Engineer: The target is a bacterial cupin, possibly a single domain of it: MSESLHPIATKVVYEDDYVRVWHQQVPAGGRIERHLHEHDYFLVNVAGNGPLDVTFHEGTGGELGDAFTFEPQPGRSVFIPKGHMETAHNRGEEYRAVLVELKKPKDSPRT

The starting binder is a nanobody: EVQLLESGGGEVQPGGSLRLSCAASGFTLSDYVTSWYRQAPGKQREWVSVIFPGGSTNYAESVKGRFTISRDNAKNTLYLQMSSLRAEDTAVYYCAKGPKLDLGRLHFKPDYWGQGTLVTVKP

Modelled complex:
């Protein structure tokens, strides 16, 4: 039986049928608890240089691997495909980011 | 030249213990993410455990509480202490080194692997 899943980030700040935008805030030494990315998303790093120790659980890392250390660079953004079940540990100063989940494929009808 | 050499495998009864070692050369263990993987016959290689440069660790759910990863920086050696072993733990165990992290890419599969050491837990 798997551990329970947490939200992917700290706080939803906008949501509609197409996107969900999160703010992420992880204090120095803090953790991002076990969560599953059910949508493709953009990660926009805002503050903090980590490092973040990242684990992808149950083989869900795919081409990204299973464990790595990530050094965020404020101002950089990256697209990440859905499907990763992850935890992370922030070994640096406070980490802040914006996550933009893409709730529908880009070719879905807008309504 | 990066090399990883596992040892410590063998046969053990259910509930038994083994300690695997991985002697590393050509790099400093504590500068990289280092991991244990295992591959049972007919199955894909699966991640078992990781130790990060800062010393934090994580485990696959199937081994959590039974296996402990550690390293000895003076000997440049990675360890996996296995206890409460079960038949499903039977596999070839590999140690692995993660790549250098500042390549600007989001793919971090291990770039070097050991030859493996066989652990057999009797039925």
């Amino acid at each position: 039986m798997s551990e329970s899943l947490h939200p992917i980030a700290t706080k939803v700040v906008y949501e509609d049928d197409y996107v969900r935008v999160w703010h992420q805030q992880v204090p120095a030494g803090g953790r991002i608890e076990r969560h599953l990315h059910e949508h493709d998303y953009f990660l926009v790093n805002v503050a903090g240089n980590g490092p973040l120790d990242v684990t992808f659980h149950e083989g869900t890392g795919g081409e990204l691997g299973d464990a790595f250390t990530f050094e965020p660079q404020p101002g950089r953004s990256v697209f990440i495909p859905k499907g990763h079940m992850e935890t992370a540990h922030n070994r640096g100063e406070e980490y802040r980011a914006v996550l933009v989940e893409l709730k529908k494929p880009k070719d879905s009808p807008r309504t | 030249e990066v090399q990883l050499l596992e040892s410590g495998g063998g046969e053990v009864q259910p509930g038994g213990s083994l300690r695997l070692s991985c002697a590393a050369s050509g790099f400093t263990l504590s500068d990289y993410v280092t991991s244990w993987y295992r591959q049972a016959p007919g199955k894909q290689r699966e991640w078992v455990s990781v130790i990060f440069p800062g010393g934090s660790t994580n485990y696959a759910e199937s081994v959590k509480g039974r296996f402990t990863i550690s390293r000895d920086n003076a000997k440049n050696t990675l360890y996996l202490q296995m206890s409460s072993l079960r038949a499903e733990d039977t596999a070839v165990y590999y140690c692995a080194k993660g790549p250098k992290l500042d390549l600007g890419r989001l793919h971090f599969k291990p770039d070097y692997w050991g030859q493996g050491t066989l652990v057999t837990v009797k039925p």

How does it sit on the target?

Analyst: The structures and binding outcomes here are all predictions, with no measurements behind them. Numbering runs sequentially along each chain, not by an antibody scheme.

The binder lies across several target strands and a loop. In its CDR2, F52 rests against target D53, V54, A67 and F68, with binder V33 and V50 also meeting A67. Binder S56 hydrogen-bonds to target D53, and binder N58 to T55 and T87. Framework Y37 and W47 meet target D66. In CDR3, L101 touches target T69, L106 touches V78, and K109 forms a salt bridge with E63. Binder F108 lies against target F68 and shares a backbone hydrogen bond with L64.

Engineer: Do the binder mutations F52->W and F108->Y reduce its hold on the target?

Analyst: Yes, the predicted hold is greatly reduced. No reliable pose emerges for this candidate. Both original rings sit against target F68, so a larger indole or an added hydroxyl may crowd that patch, but the two effects can't be separated.

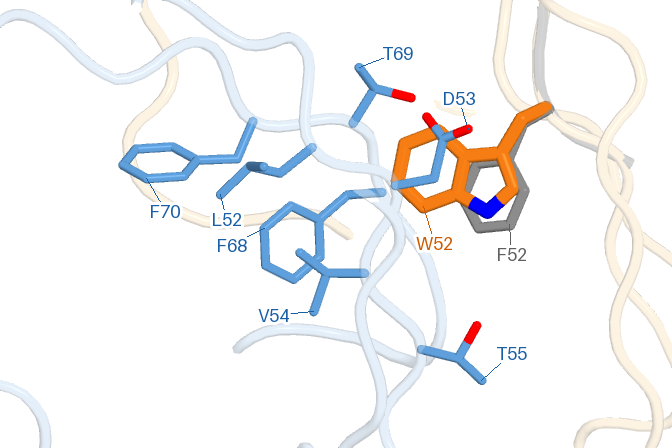
F52->W overlaid on the earlier pose near target D53, V54 and F68, with the old side chain gray, the new one orange and target residues blue. Each close-up shows one of several predicted models, with close polar atoms joined by dashes; only those that persist from model to model count as bonds in the text.

Engineer: Do F52->H and K109->G improve complementarity at the interface?

Analyst: No, modelled binding becomes far worse, and the binder's placement is uncertain. Histidine offers a smaller, more polar ring to target V54, A67 and F68, while glycine cannot keep the salt bridge to target E63. Either could matter. The starting design remains the running best.

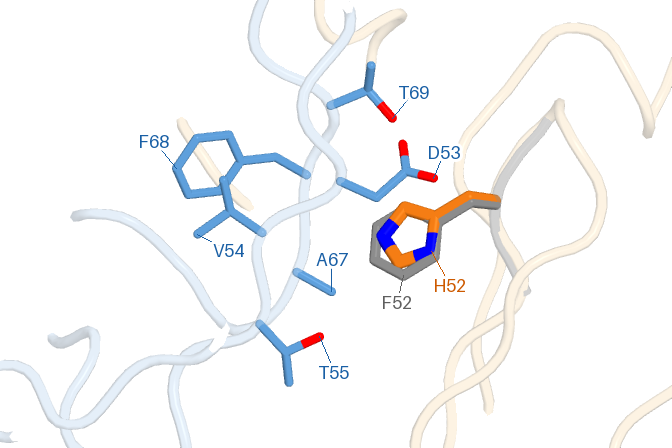
F52->H overlaid on the earlier pose beside target D53, V54, A67 and F68.

Engineer: Could L101->A with H107->R weaken the interaction?

Analyst: Unlikely; the pair is predicted to strengthen it greatly, and this candidate becomes the running best. Binder A101 only grazes target T69, where leucine was packed. Binder H107 brushed target E63 and L64, while arginine has no stable partner. These reduced contacts don't explain the gain, and neither mutation can take the credit alone.

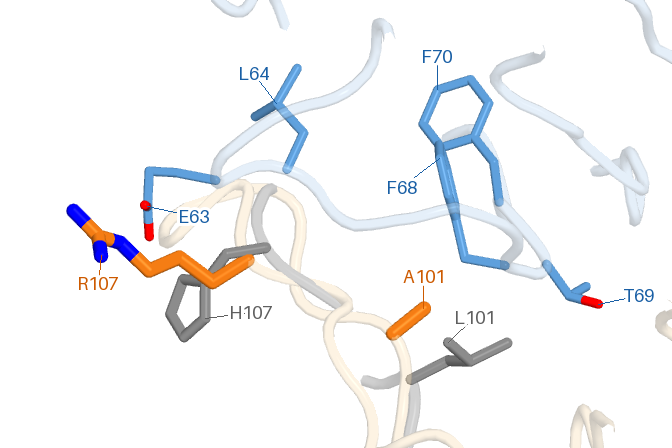
L101->A and H107->R with target E63, L64, F68 and T69.

Engineer: Is Y32->N a favourable change for binding?

Analyst: Yes, it is computed to be favourable, and it is carried forward. Neither residue at this CDR1 position keeps contact with the target. Elsewhere, binder E61 comes near the like-charged target E58, which is no obvious help, so the benefit may be indirect.

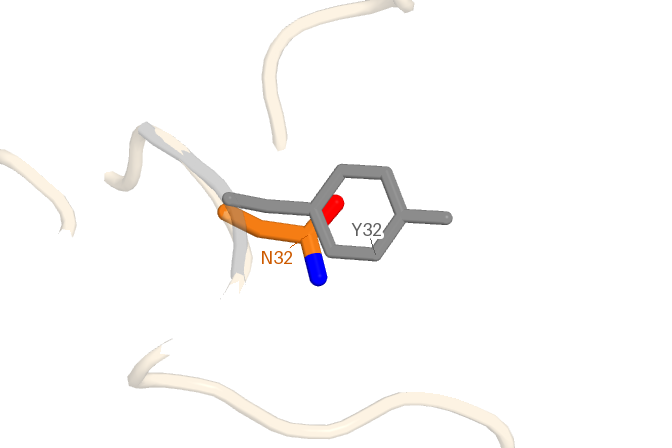
Y32->N, with no target residue close enough to draw.

Engineer: State whether L106->Y is favourable or unfavourable.

Analyst: Strongly unfavourable in the prediction, so leucine stays. In the running best, it nestles against target L64, V78 and I80. Tyrosine keeps the last two but trades L64 for F70. This hydrophobic patch seems to suit a flexible aliphatic side chain better than a long ring with a polar tip.

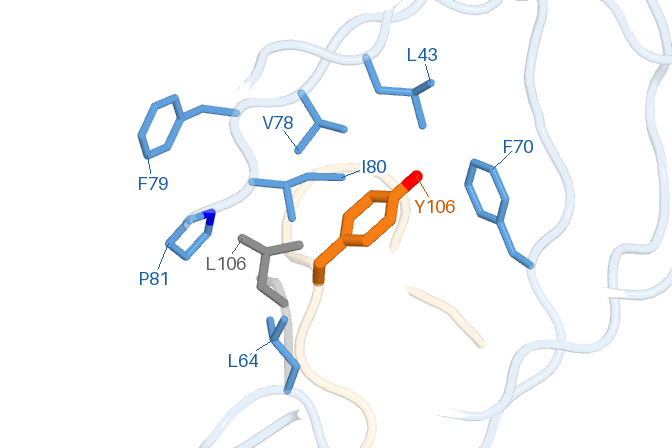
L106->Y among target L64, F70, V78 and I80.

Engineer: If the running best acquires Y59->I and L103->Y, which way does binding move?

Analyst: Downward, by the prediction, and neither is kept. Binder position 59 loses a glancing contact with target H57. Binder L103 lies against target F70 and V78, whereas tyrosine only skims Q73, and binder F108 also loses its packing against target L64. Lost hydrophobic contact is a plausible cause, though neither mutation is isolated.

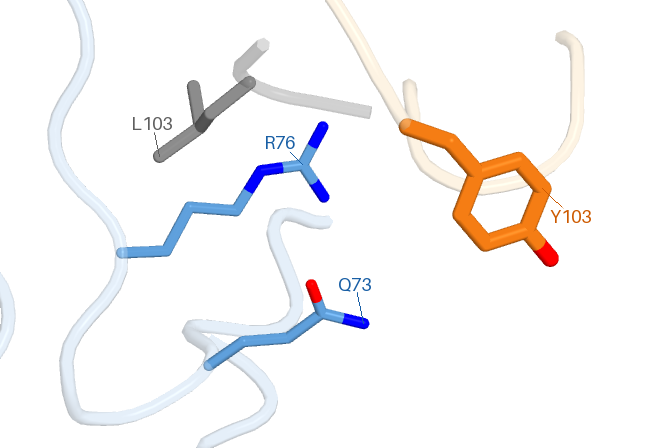
L103->Y near target Q73 and R76, with the old binder overlaid on the new pose.

Engineer: Do V50->Y and G104->Y loosen the binder's hold?

Analyst: Yes, the computed hold is far weaker, with no dependable pose, so both are dropped. Binder V50 sits against target A67, and binder G104 lightly touches target V78. A large ring may not fit at one or both sites.

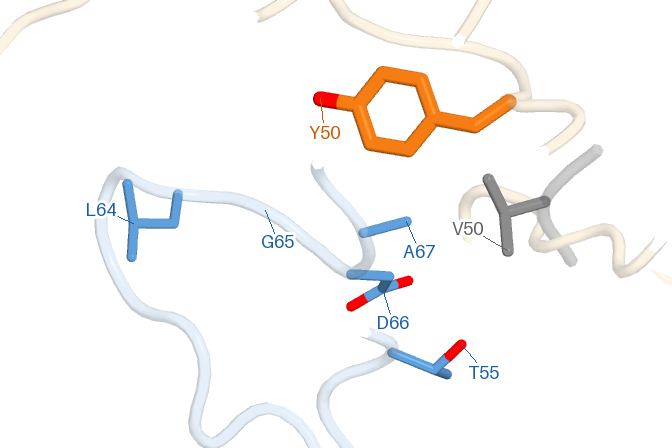
V50->Y beside target T55, D66 and A67.

Engineer: Does F52->T alone improve the fit?

Analyst: No, predicted binding worsens sharply, and phenylalanine stays. The candidate has no well-defined placement. Because this is a single mutation, the loss belongs to binder position 52. Threonine is probably too small to cover target D53, V54, A67 and F68 as the ring does.

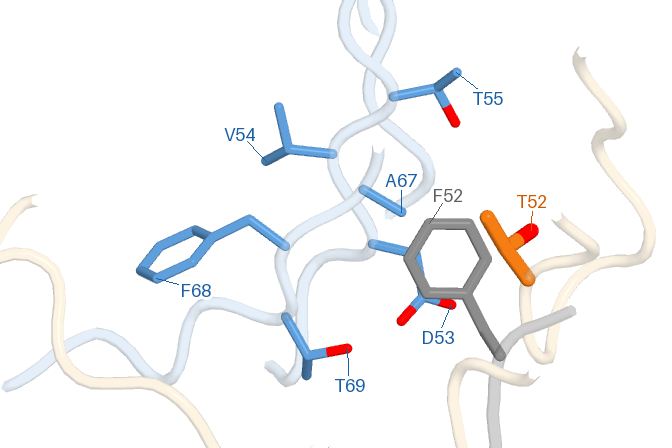
F52->T with target D53, V54, A67 and F68.

Engineer: Could L29->V weaken the interaction?

Analyst: Unlikely; binding is expected to stay similar. Neither side chain at this CDR1 position makes lasting contact with the target, which fits a neutral result. The running best keeps L29.

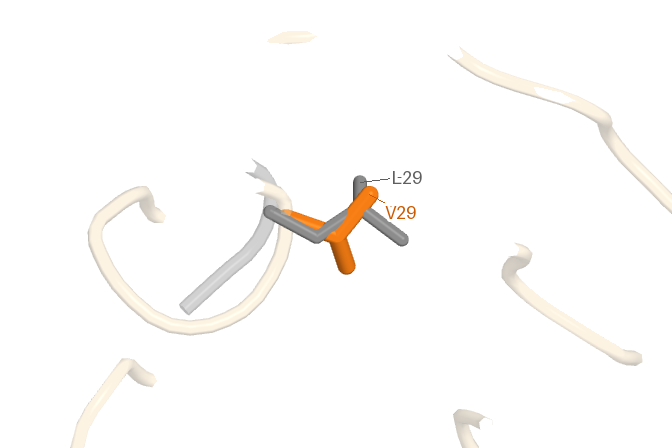
L29->V, with no target residue near enough to show.

Engineer: Are F52->Y and N58->Q favourable together?

Analyst: No, they are predicted to be highly unfavourable and are not kept. No trustworthy pose shows the new contacts. Tyrosine adds a hydroxyl to the ring lying on target V54 and F68, while glutamine lengthens the side chain that hydrogen-bonds to target T55. Either small change might upset a close fit.

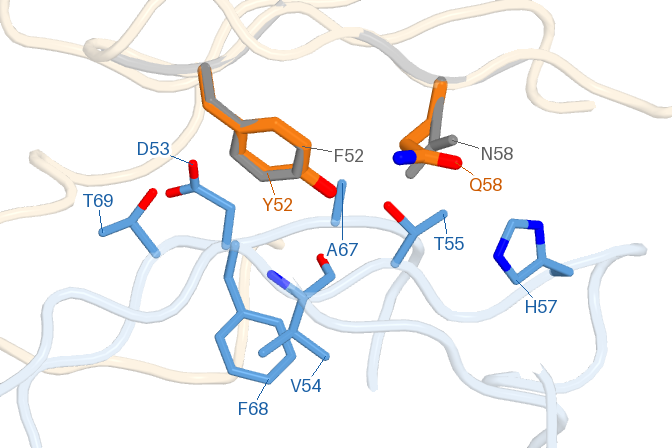
F52->Y and N58->Q overlaid on the earlier pose near target V54, T55, H57 and F68.

Engineer: Is G54->K with F108->L favourable or unfavourable?

Analyst: Very unfavourable as modelled, with the pose unresolved, so the running best stands. Binder G54 just reaches target R91, where lysine could bring like charges together. Leucine could in principle keep binder F108's backbone hydrogen bond, but may not replace its ring against target L64 and F68.

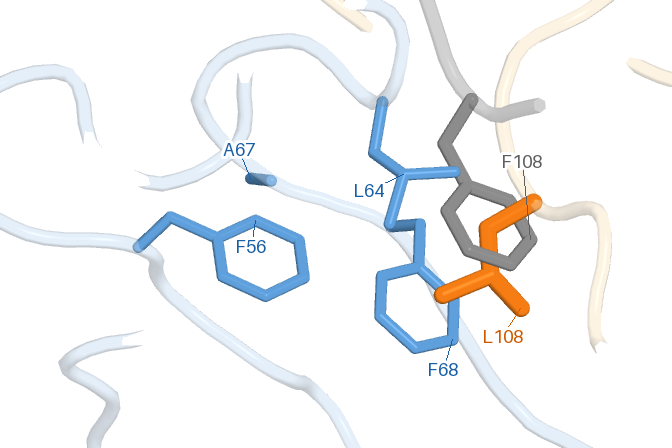
F108->L among target F56, L64, A67 and F68.

Engineer: Suppose the running best takes G54->D and L103->Y. Where does binding go?

Analyst: Far downward, in the prediction, and both are discarded. There is no reliable pose. Aspartate might seem to suit target R91, but binder position 54 may need glycine's backbone freedom. L103->Y also alters the packing against target F70 and V78 and appeared in an earlier losing pair, so the cause stays open.

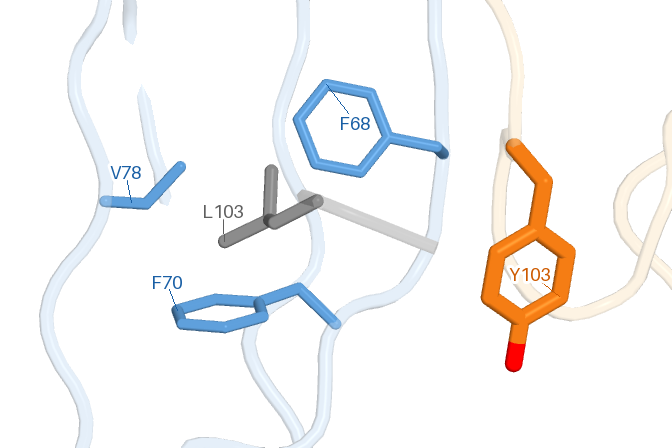
L103->Y overlaid on the earlier pose beside target F68, F70 and V78.

Engineer: Do T34->V and S56->E reduce the hold on the target?

Analyst: No, the predicted hold becomes firmer, and both join the running best. Binder S56 hydrogen-bonded to target D53. The longer glutamate forms a salt bridge with target R31 and both hydrogen-bonds to and rests against target H89. That may outweigh its proximity to the negative D53 and binder L106's lost contact with target L64. Binder position 34 has no steady target contact before or after, but could contribute indirectly.

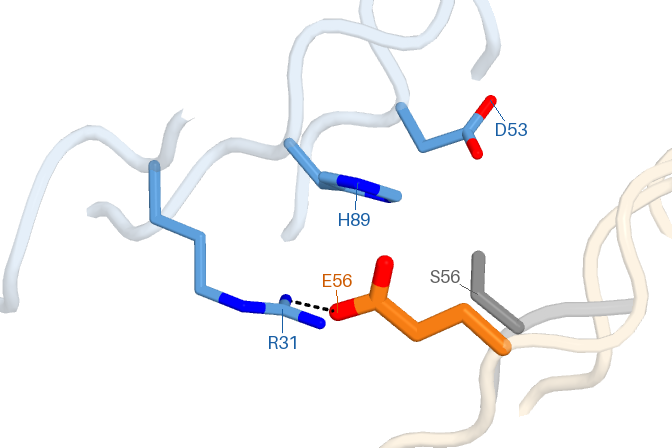
S56->E with target R31, D53 and H89.

Engineer: Do R107->H and F108->R improve complementarity?

Analyst: No, computed binding is far worse, and neither is kept. Binder H107 now packs against target L64, which arginine only brushed, and binder A101 gains contact with target E71. But binder R108 merely grazes the surface, losing phenylalanine's packing against target L64 and F68 and its backbone hydrogen bond. Binder E61 also loses a backbone hydrogen bond to target E58. A charge on that hydrophobic patch is the likelier cause, though it isn't isolated.

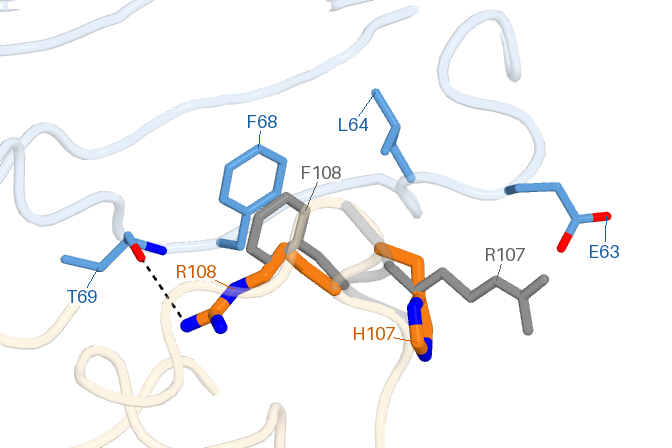
F108->R and R107->H near target E63, L64, F68 and T69.

Engineer: Could L106->I weaken the interaction?

Analyst: Yes, it is predicted to weaken it, so leucine remains. Leucine rests on target V78, while isoleucine keeps no steady contact. The two are equal in size, which suggests that shape matters: branching nearer the backbone may keep isoleucine from reaching the patch.

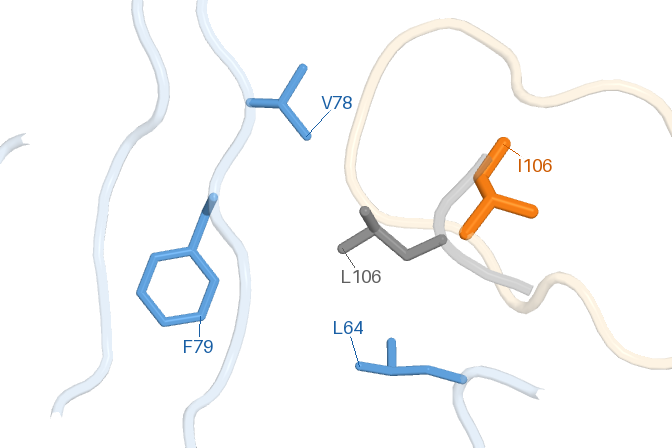
L106->I beside target L64, V78 and F79.

Engineer: Would G54->R with G104->P be a favourable change?

Analyst: No, it is modelled as strongly unfavourable, with no settled pose, and is dropped. The two binder glycines only skim target R91 and R76, respectively. Arginine may crowd or repel R91, and proline may restrict the CDR3 backbone too much.

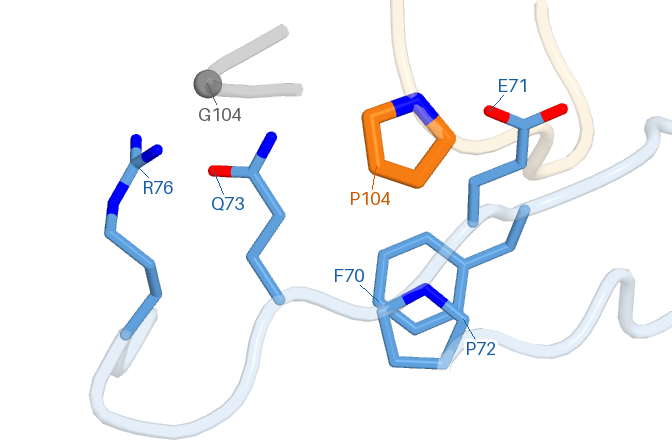
G104->P overlaid on the earlier pose near target F70, Q73 and R76.

Engineer: State whether F52->Y with L106->G is favourable or unfavourable.

Analyst: Unfavourable by a wide margin in the prediction, so neither is adopted. The binder cannot be placed reliably. Glycine removes the side chain that meets target V78, and tyrosine again adds a hydroxyl to the ring on target V54 and F68. Both positions are sensitive to single mutations, so both may contribute.

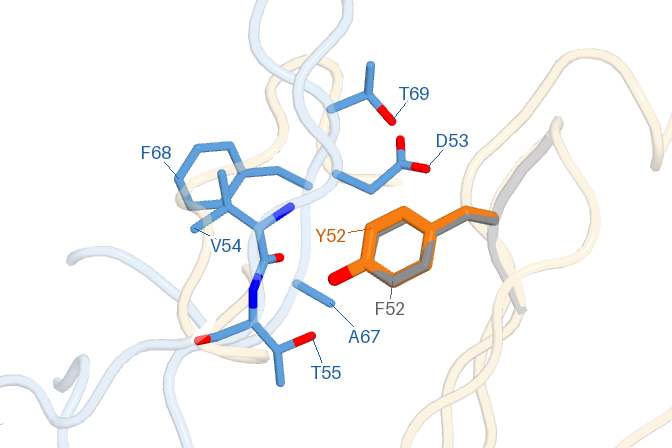
F52->Y overlaid on the earlier pose with target D53, V54, A67 and F68.

Engineer: Which design is best overall?

Analyst: The one carrying Y32->N, T34->V, S56->E, L101->A and H107->R. It is predicted to bind far better than the start, with a confidently modelled interface.

Its sequence is: EVQLLESGGGEVQPGGSLRLSCAASGFTLSDNVVSWYRQAPGKQREWVSVIFPGGETNYAESVKGRFTISRDNAKNTLYLQMSSLRAEDTAVYYCAKGPKADLGRLRFKPDYWGQGTLVTVKP

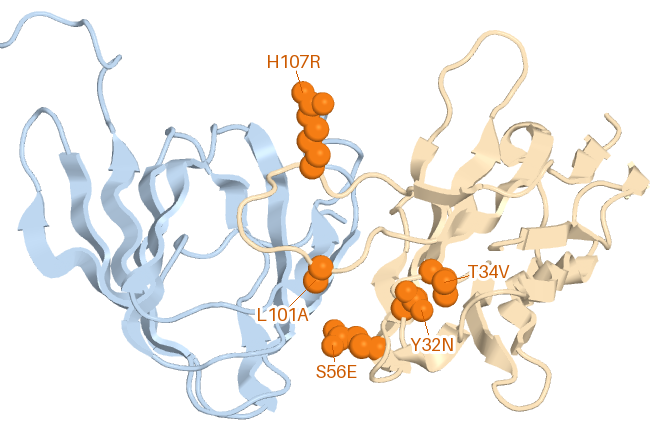
The whole final complex, with the target pale blue, the binder pale orange and side chains that differ from the start as orange spheres.

Engineer: What does this target want from a binder?

Analyst: The predictions favour hydrophobic side chains of the right shape around target F68. That means phenylalanine at binder 52, also covering target V54 and A67, and phenylalanine at binder 108, with its backbone bonded to target L64. They favour leucine at binder 106 against target V78, and probably at 103 against target F70. The evidence is most direct for 52 and 106, since 103 and 108 change only in pairs.

Around that core, binder V33 and V50 cover target A67, binder Y37 and W47 meet target D66, and binder N58 hydrogen-bonds to target T55. Glutamate at binder 56 appears to suit target R31 and H89, though it arrives together with V34. The predictions also favour binder N32 and the pairing of A101 with R107, for reasons the contacts leave unclear.

They argue against shrinking binder F52 or reshaping L106, even to isoleucine. On the weaker evidence of paired mutations, they also discourage other rings at binder 52, replacing F108, adding bulk at 50 or 103, and giving up the glycines at 54 and 104.